# A nanobody against barstar, mutation by mutation

## The target and its site

The target is a barstar from Glycomycetaceae, named for the inhibitor of the ribonuclease barnase.

Target: MIDLDAMDEREFIAFVGRRPGMFTGRVTYDAVTSFLTGYARGAARNGGHGLDGLREWLLQRLGHGSPLGWPGIVLQLTFPDAEQLPTEFTPAQQETALRTLFDLLDAFLAERAATPD

Starting nanobody: QVQLQESGGGLVQAGGSLRLSCAASGRTFSLMTMGWFRQAPGKEREFVATIRWIGDGTYYTDSVKGRFTISRDNAKNTVYLQMNSLKPDDTAVYYCAADRRLRRPLTSPDDVEYWGQGTQVTVSS

Predicted structure:
Amino acid sequence: MIDLDAMDEREFIAFVGRRPGMFTGRVTYDAVTSFLTGYARGAARNGGHGLDGLREWLLQRLGHGSPLGWPGIVLQLTFPDAEQLPTEFTPAQQETALRTLFDLLDAFLAERAATPD
Amino acid sequence: QVQLQESGGGLVQAGGSLRLSCAASGRTFSLMTMGWFRQAPGKEREFVATIRWIGDGTYYTDSVKGRFTISRDNAKNTVYLQMNSLKPDDTAVYYCAADRRLRRPLTSPDDVEYWGQGTQVTVSS
């Protein structure tokens, strides 16, 4: 039996990435990022860090400014040659976007843990 | 702070092969755009190959296309350069390079945030 309450934040986010269907009805980028936004808000309201600092961290990786929230910036990194982000995702684009998302989240959380403030 | 450590250099006869490795290490673990540069005696440090963090974006200088292959293992934070059909003109110190920006190919020394110490590759005729 998996004990979600025993996981630290990085472990939990990695588990969501391996088993997103446990947390959302559909395994799509929109559904998963909506879940994570709600999770992060809940964590922050209960004394955790949530995803604090993620947008700034992503902007450093993007290398220029963006008007988008963090889910959009992740897509800009996922589709770096696109002049316009996809409005509808093929199954391959969903997989690529979700894989990119969780790779970036894991790297962010690892870096934040190594430089606590 | 990222530290880069190259390995795999050495002496090889023309037509031979070498595989270079570069492991990123340090206190902060972050995904980076990585690449390889080289510097022959009396020359400027020049771009060899780079790989984007995501997608299929590999880029090579013209003189190594078809002979060199860059790859990476993100789980190990390591980039590789497979060098085949080596020529004496490939003789140089090879440097691993990294930059935190993930969207742009790392093709200019001026864009490199972190350098490795270098590994000597010598190709004898």
């Amino acid at each position: 039996m998996i004990d979600l309450d025993a996981m630290d934040e990085r472990e939990f986010i990695a588990f969501v990435g391996r088993r997103p269907g446990m947390f959302t009805g559909r395994v799509t980028y929109d559904a998963v990022t909506s879940f994570l936004t709600g999770y992060a808000r809940g964590a922050a309201r209960n004394g955790g860090h949530g995803l604090d600092g993620l947008r700034e961290w992503l902007l450093q990786r993007l290398g220029h400014g963006s008007p988008l929230g963090w889910p959009g910036i992740v897509l800009q990194l996922t589709f770096p040659d696109a002049e316009q982000l996809p409005t509808e995702f093929t199954p391959a684009q969903q997989e690529t976007a979700l894989r990119t998302l969780f790779d970036l989240l894991d790297a962010f959380l690892a870096e934040r843990a190594a430089t606590p403030d | 702070q990222v530290q880069l450590q190259e390995s795999g250099g050495g002496l090889v006869q023309a037509g031979g092969s070498l595989r270079l490795s570069c492991a990123a290490s340090g206190r902060t673990f972050s995904l980076m755009t990585m690449g390889w540069f080289r510097q022959a005696p009396g020359k400027e440090r020049e771009f060899v190959a780079t790989i984007r963090w995501i997608g299929d974006g590999t880029y090579y200088t013209d003189s190594v296309k078809g002979r060199f292959t860059i790859s990476r293992d993100n789980a190990k934070n390591t980039v590789y350069l497979q060098m085949n059909s080596l020529k004496p003109d490939d003789t140089a110190v090879y440097y691993c390079a990294a930059d935190r920006r993930l969207r742009r190919p790392l093709t200019s020394p001026d864009d490199v945030e972190y350098w490795g110490q270098g590994t000597q590759v010598t190709v004898s005729s």

The site combines a helical face (T96 to A114), the Q60–H64 stretch where a helix becomes a loop, and a patch around L77 and P80. Numbering is sequential along each chain, with no antibody scheme applied.

Every structure and effect on binding here is a computed estimate, and none has been measured. Each variant is compared with the parent sequence, the best design up to that point. Mutations are always in the nanobody.

## CDR3 and the Q60–H64 stretch

The first variant is R100Y/R103K. R100 hydrogen-bonds to target Q60, close to the like charge of target R61, while R103 lies against target P80 and bonds to its backbone. Predicted affinity is lower, and the variant cannot be placed reliably. Lost hydrogen bonds may matter, but neither mutation can be singled out.

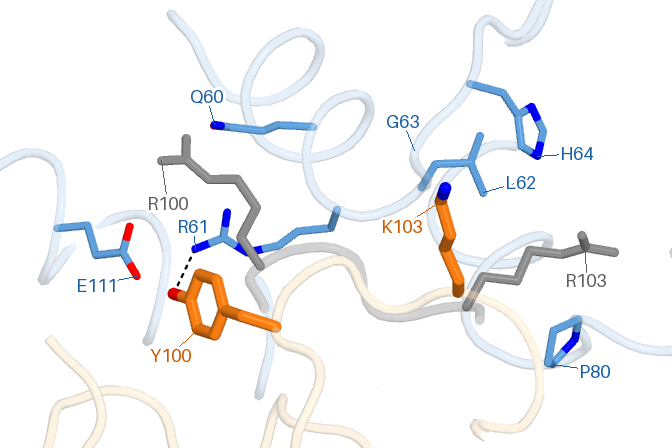
R100Y/R103K near target Q60, R61 and P80, with old side chains gray, new ones orange and target residues blue. Dashes in these pictures mark polar contacts in a single prediction; the text counts only contacts that most of the models share.

R100Q/L102Q replaces the same Q60 partner, along with a leucine that rests on target R61 and shares a backbone hydrogen bond with it. The pair ranks lower, with no dependable binding geometry. Glutamine can still make backbone bonds, but may cover the nonpolar stem of R61 less well.

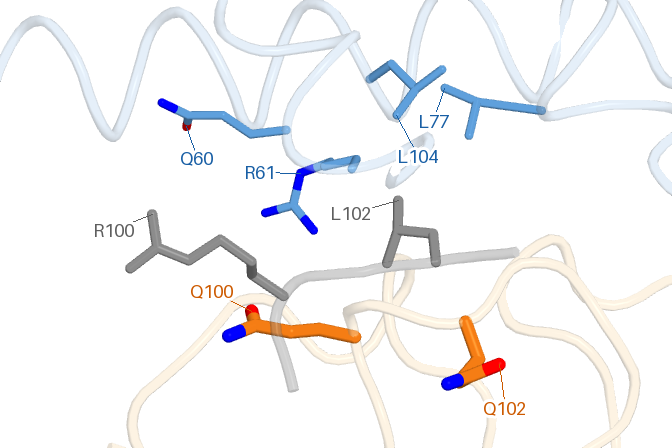
R100Q/L102Q near target Q60 and R61.

T28N/R100S changes a CDR1 threonine touching target E111 and again removes the arginine beside Q60. It is computed to be unfavorable. Its position on the target is uncertain, leaving no contacts to explain the result.

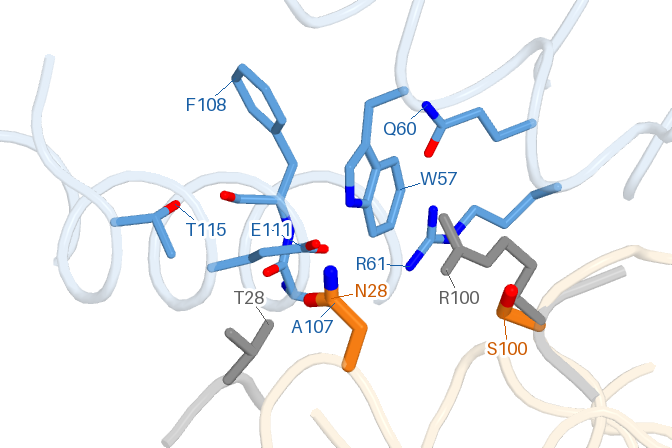
T28N/R100S laid onto the parent's pose, near target Q60, R61 and E111.

In G55L/R101I, the CDR2 glycine has no regular partner and the CDR3 arginine lies against target G63. This variant ranks higher and becomes the parent sequence. I101 keeps the G63 contact, and L55 grazes target T78 and T96. Nanobody R103 shifts from P80 to target H64 and the L62 backbone, while nanobody L31 gains target L104. Added nonpolar contact or the shift in CDR3 could account for the gain.

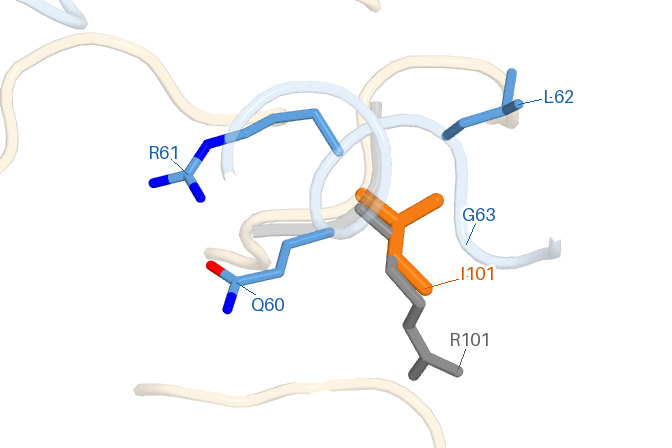
R101I beside target Q60, R61, L62 and G63.

## The helical face and its flanks

F29V/L31E alters two CDR1 residues: F29 touches target E111, and L31 touches target L104 and A107. Predicted affinity is far lower, and no convincing arrangement emerges. Valine may leave a gap where the ring was, and glutamate brings negative charge to a nonpolar patch flanked by target D103 and E111.

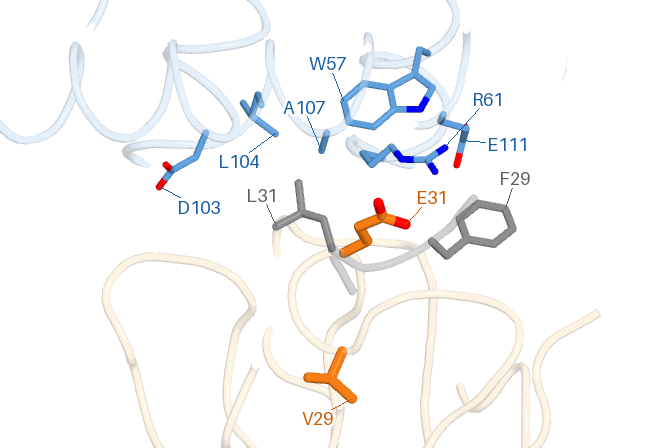
F29V/L31E near target D103, L104, A107 and E111.

L102Q/R103I replaces the leucine on target R61 and the arginine that now touches target L62 and H64, bonding to the L62 backbone. It is predicted to diminish binding sharply, and the complex is poorly defined. Isoleucine has no side-chain hydrogen-bond donor, and glutamine at 102 may again be a poor substitute.

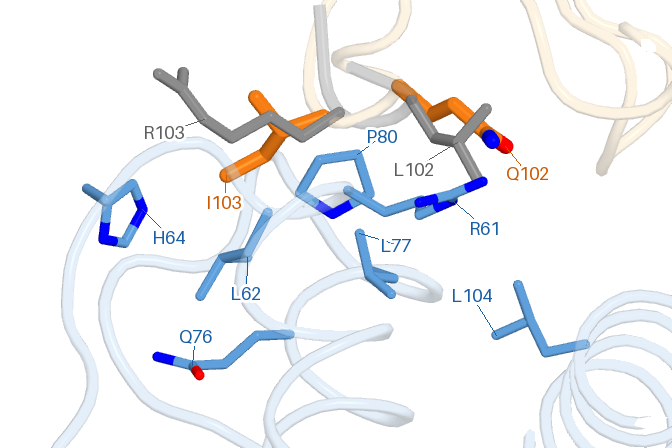
L102Q/R103I near target R61, L62 and H64.

In CDR2, R52P/I54D removes a salt bridge to target D81 and a nonpolar contact with target T78. The variant ranks far lower, without a trustworthy placement. Proline may distort the loop, and aspartate would be costly to bury where isoleucine sits.

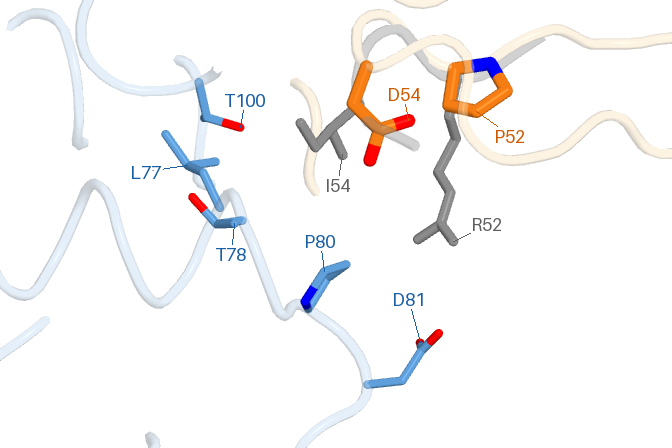
R52P/I54D laid onto the parent's pose, near target L77, T78 and D81.

W53R/R100T exchanges the tryptophan spanning target T100, D103 and L104, plus the arginine beside target Q60 and R61. The result is computed to be strongly unfavorable, with the docking unresolved. Arginine could in principle pair with D103, but probably cannot replace a broad ring against the helix.

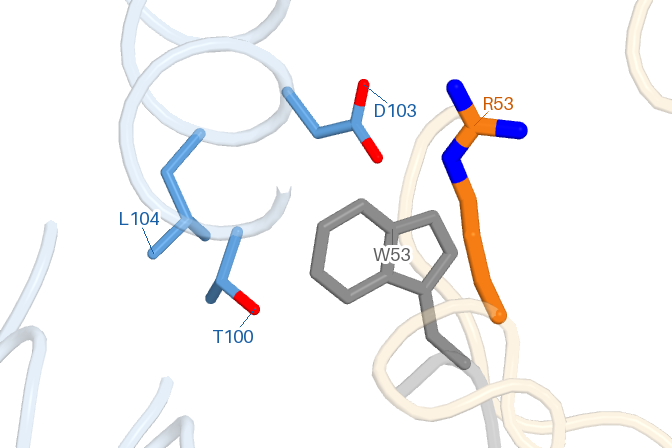
W53R facing target T100, D103 and L104.

R52K/W53S changes both the D81 salt-bridge partner and that same tryptophan. Predicted affinity is again far lower, and no reliable pose is found. Lysine preserves the charge, so suspicion falls on the lost ring, although neither W53 mutation is tested alone.

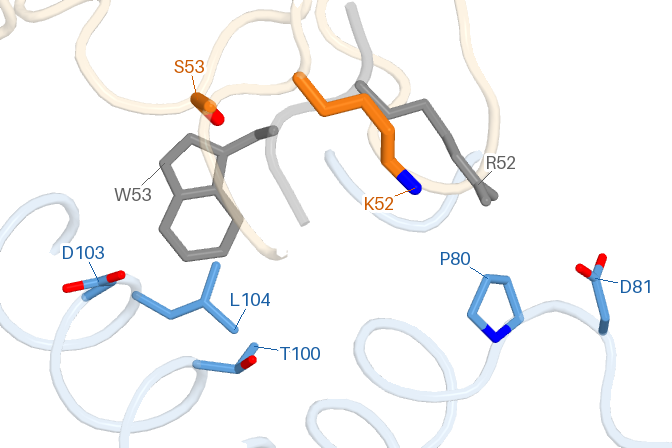
R52K/W53S near target D81, T100, D103 and L104.

## CDR1 and residues around the rim

L31N/D56S replaces the leucine on target L104 and A107 and a CDR2 aspartate with no lasting contact. It is predicted to boost binding and becomes the parent sequence. N31 keeps only A107, and S56 stays clear of the target.

Elsewhere, nanobody R52 trades its salt bridge for a hydrogen bond to the target L77 backbone, and I54 gains L77. W53 moves from target T100 toward A107, while I101 loses G63. CDR2 may be seated better, or removing a negative charge may suit this acidic target.

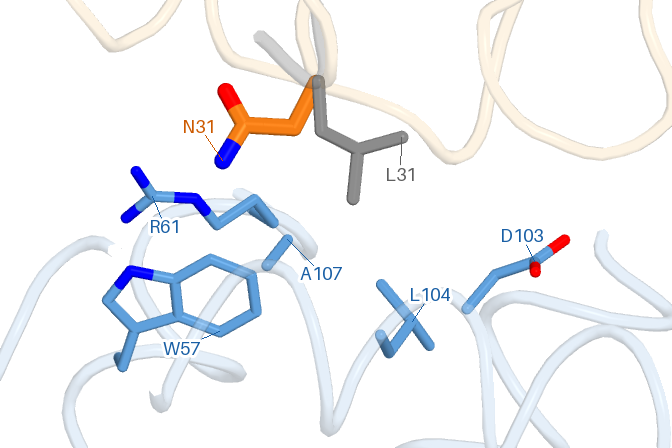
L31N near target L104 and A107.

R27K/N31I changes an arginine touching target T115 and the new asparagine on A107. Predicted affinity is essentially unchanged, so the parent stays. K27 has no consistent partner, while I31 reaches target W57 as well as A107. The loss and gain may cancel, or both may matter little.

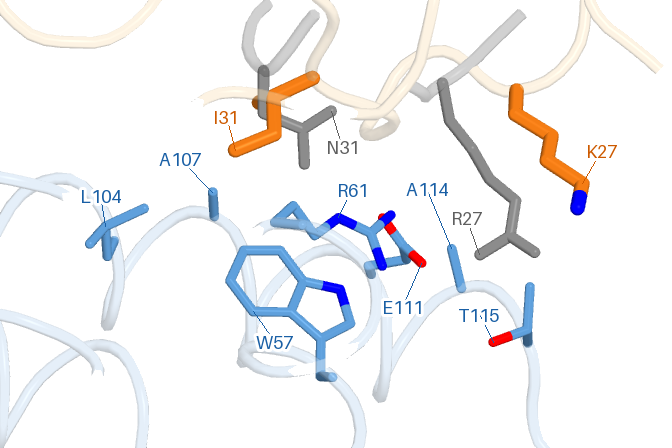
R27K/N31I near target W57, A107 and T115.

T33N/R103K pairs a CDR1 threonine lacking regular target contact with the arginine on target L62 and H64. The variant ranks higher and is carried forward. K103 touches L62 and P80 and hydrogen-bonds to H64, while N33 stays off the target. Nanobody I101 moves from L62 back to G63, and N31 loosens from A107.

Lysine may fit between H64 and P80 better than arginine, though N33 could contribute indirectly. R103K also appears in the lower-ranked first variant, so its value may depend on the accompanying residues.

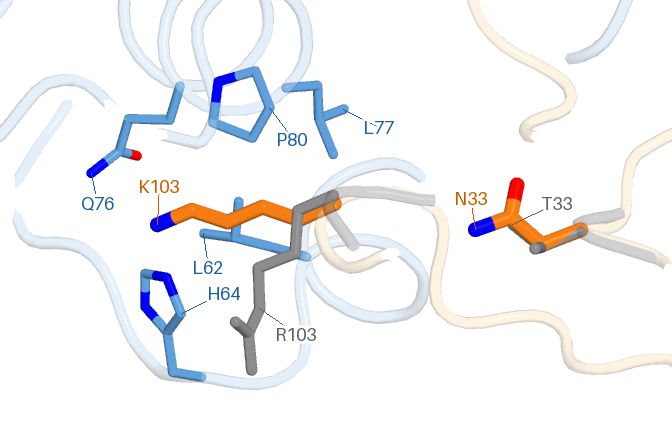
T33N/R103K, with target L62, H64 and P80.

## Around R61, H64 and L77

G57S/R100E alters a CDR2 glycine with no stable contact and an arginine that by now only brushes target Q60 and R61. It ranks about level, and the parent is retained. S57 finds no partner, and E100 is just as peripheral. Tolerance of a charge reversal suggests that position 100 matters little in this parent, and cautions against blaming it for the earlier losses.

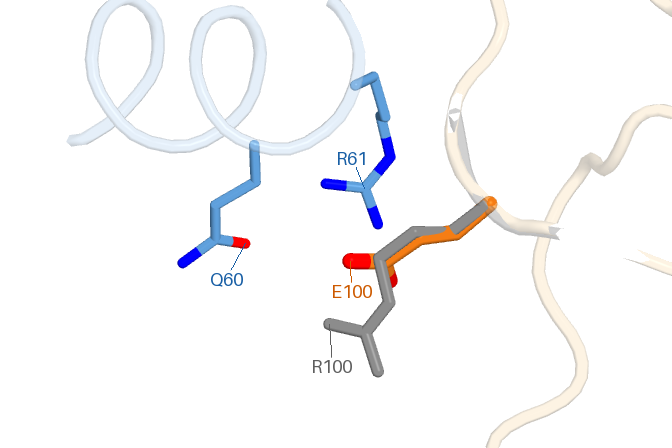
R100E beside target Q60 and R61.

N31L/K103R restores two starting residues. N31 only skims target A107 and E111, while K103 touches L62 and P80 and bonds to H64. Predicted affinity is much lower. L31 meets A107, and R103 bonds to the L62 backbone and touches H64, but the H64 hydrogen bond and P80 contact are gone. Nanobody I54 also loses target T100. Since nonpolar isoleucine was tolerated at 31, losing the lysine is the likelier cause, though it is not isolated.

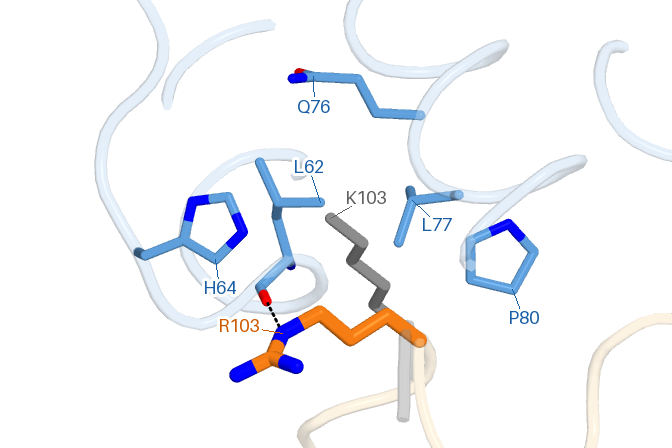
K103R near target L62, H64 and P80.

I54Y/L55W enlarges two CDR2 residues: I54 touches target L77 and T100, and L55 touches target T96. It is predicted to diminish binding greatly, and its orientation on the target is uncertain. Two aromatic rings may be too bulky for this space.

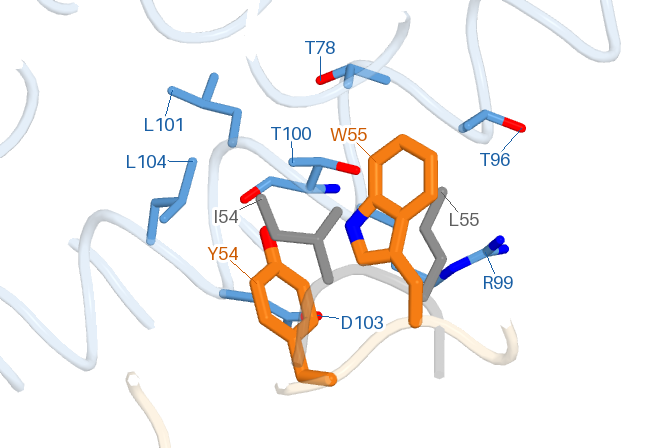
I54Y/L55W laid onto the parent's pose, near target T78, T96 and T100.

## What this target wants

The best design carries L31N/T33N/G55L/D56S/R101I/R103K. It ranks far higher than the start, and its interface is predicted with confidence.

Final nanobody: QVQLQESGGGLVQAGGSLRLSCAASGRTFSNMNMGWFRQAPGKEREFVATIRWILSGTYYTDSVKGRFTISRDNAKNTVYLQMNSLKPDDTAVYYCAADRILKRPLTSPDDVEYWGQGTQVTVSS

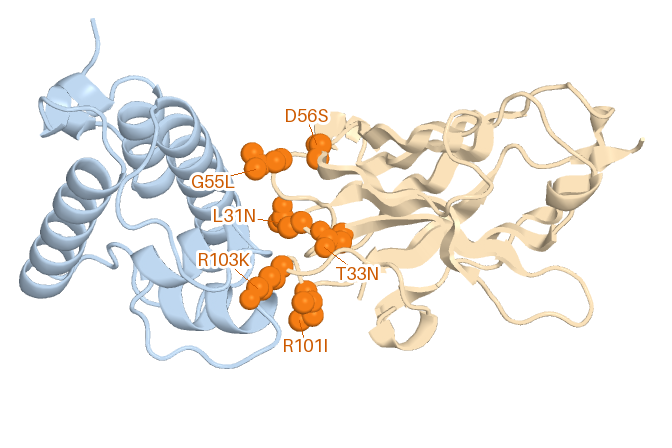
The final complex, with the target pale blue, the nanobody pale orange and side chains that differ from the start as orange spheres.

Because the mutations come in pairs, preferences at single positions are inferences. In CDR2, the predictions favor a broad aromatic W53 over target D103, L104 and A107, with medium-sized aliphatic residues beside it: I54 on target L77 and T100, and L55 on T96. R52 supplies a hydrogen bond to the target L77 backbone.

In CDR3, they favor nonpolar I101 and L102 against target G63 and R61, with the backbone hydrogen bond to R61 intact, and lysine at 103 to reach target H64 and P80. In CDR1, T28 touches target E111. Nanobody positions 27, 57 and 100 appear more forgiving in the later parents, and 31 accepts asparagine or isoleucine.

The predictions argue against replacing W53, putting proline at 52 or glutamine at 102, placing acidic residues at 31 or 54, and crowding 54 and 55 with aromatic rings.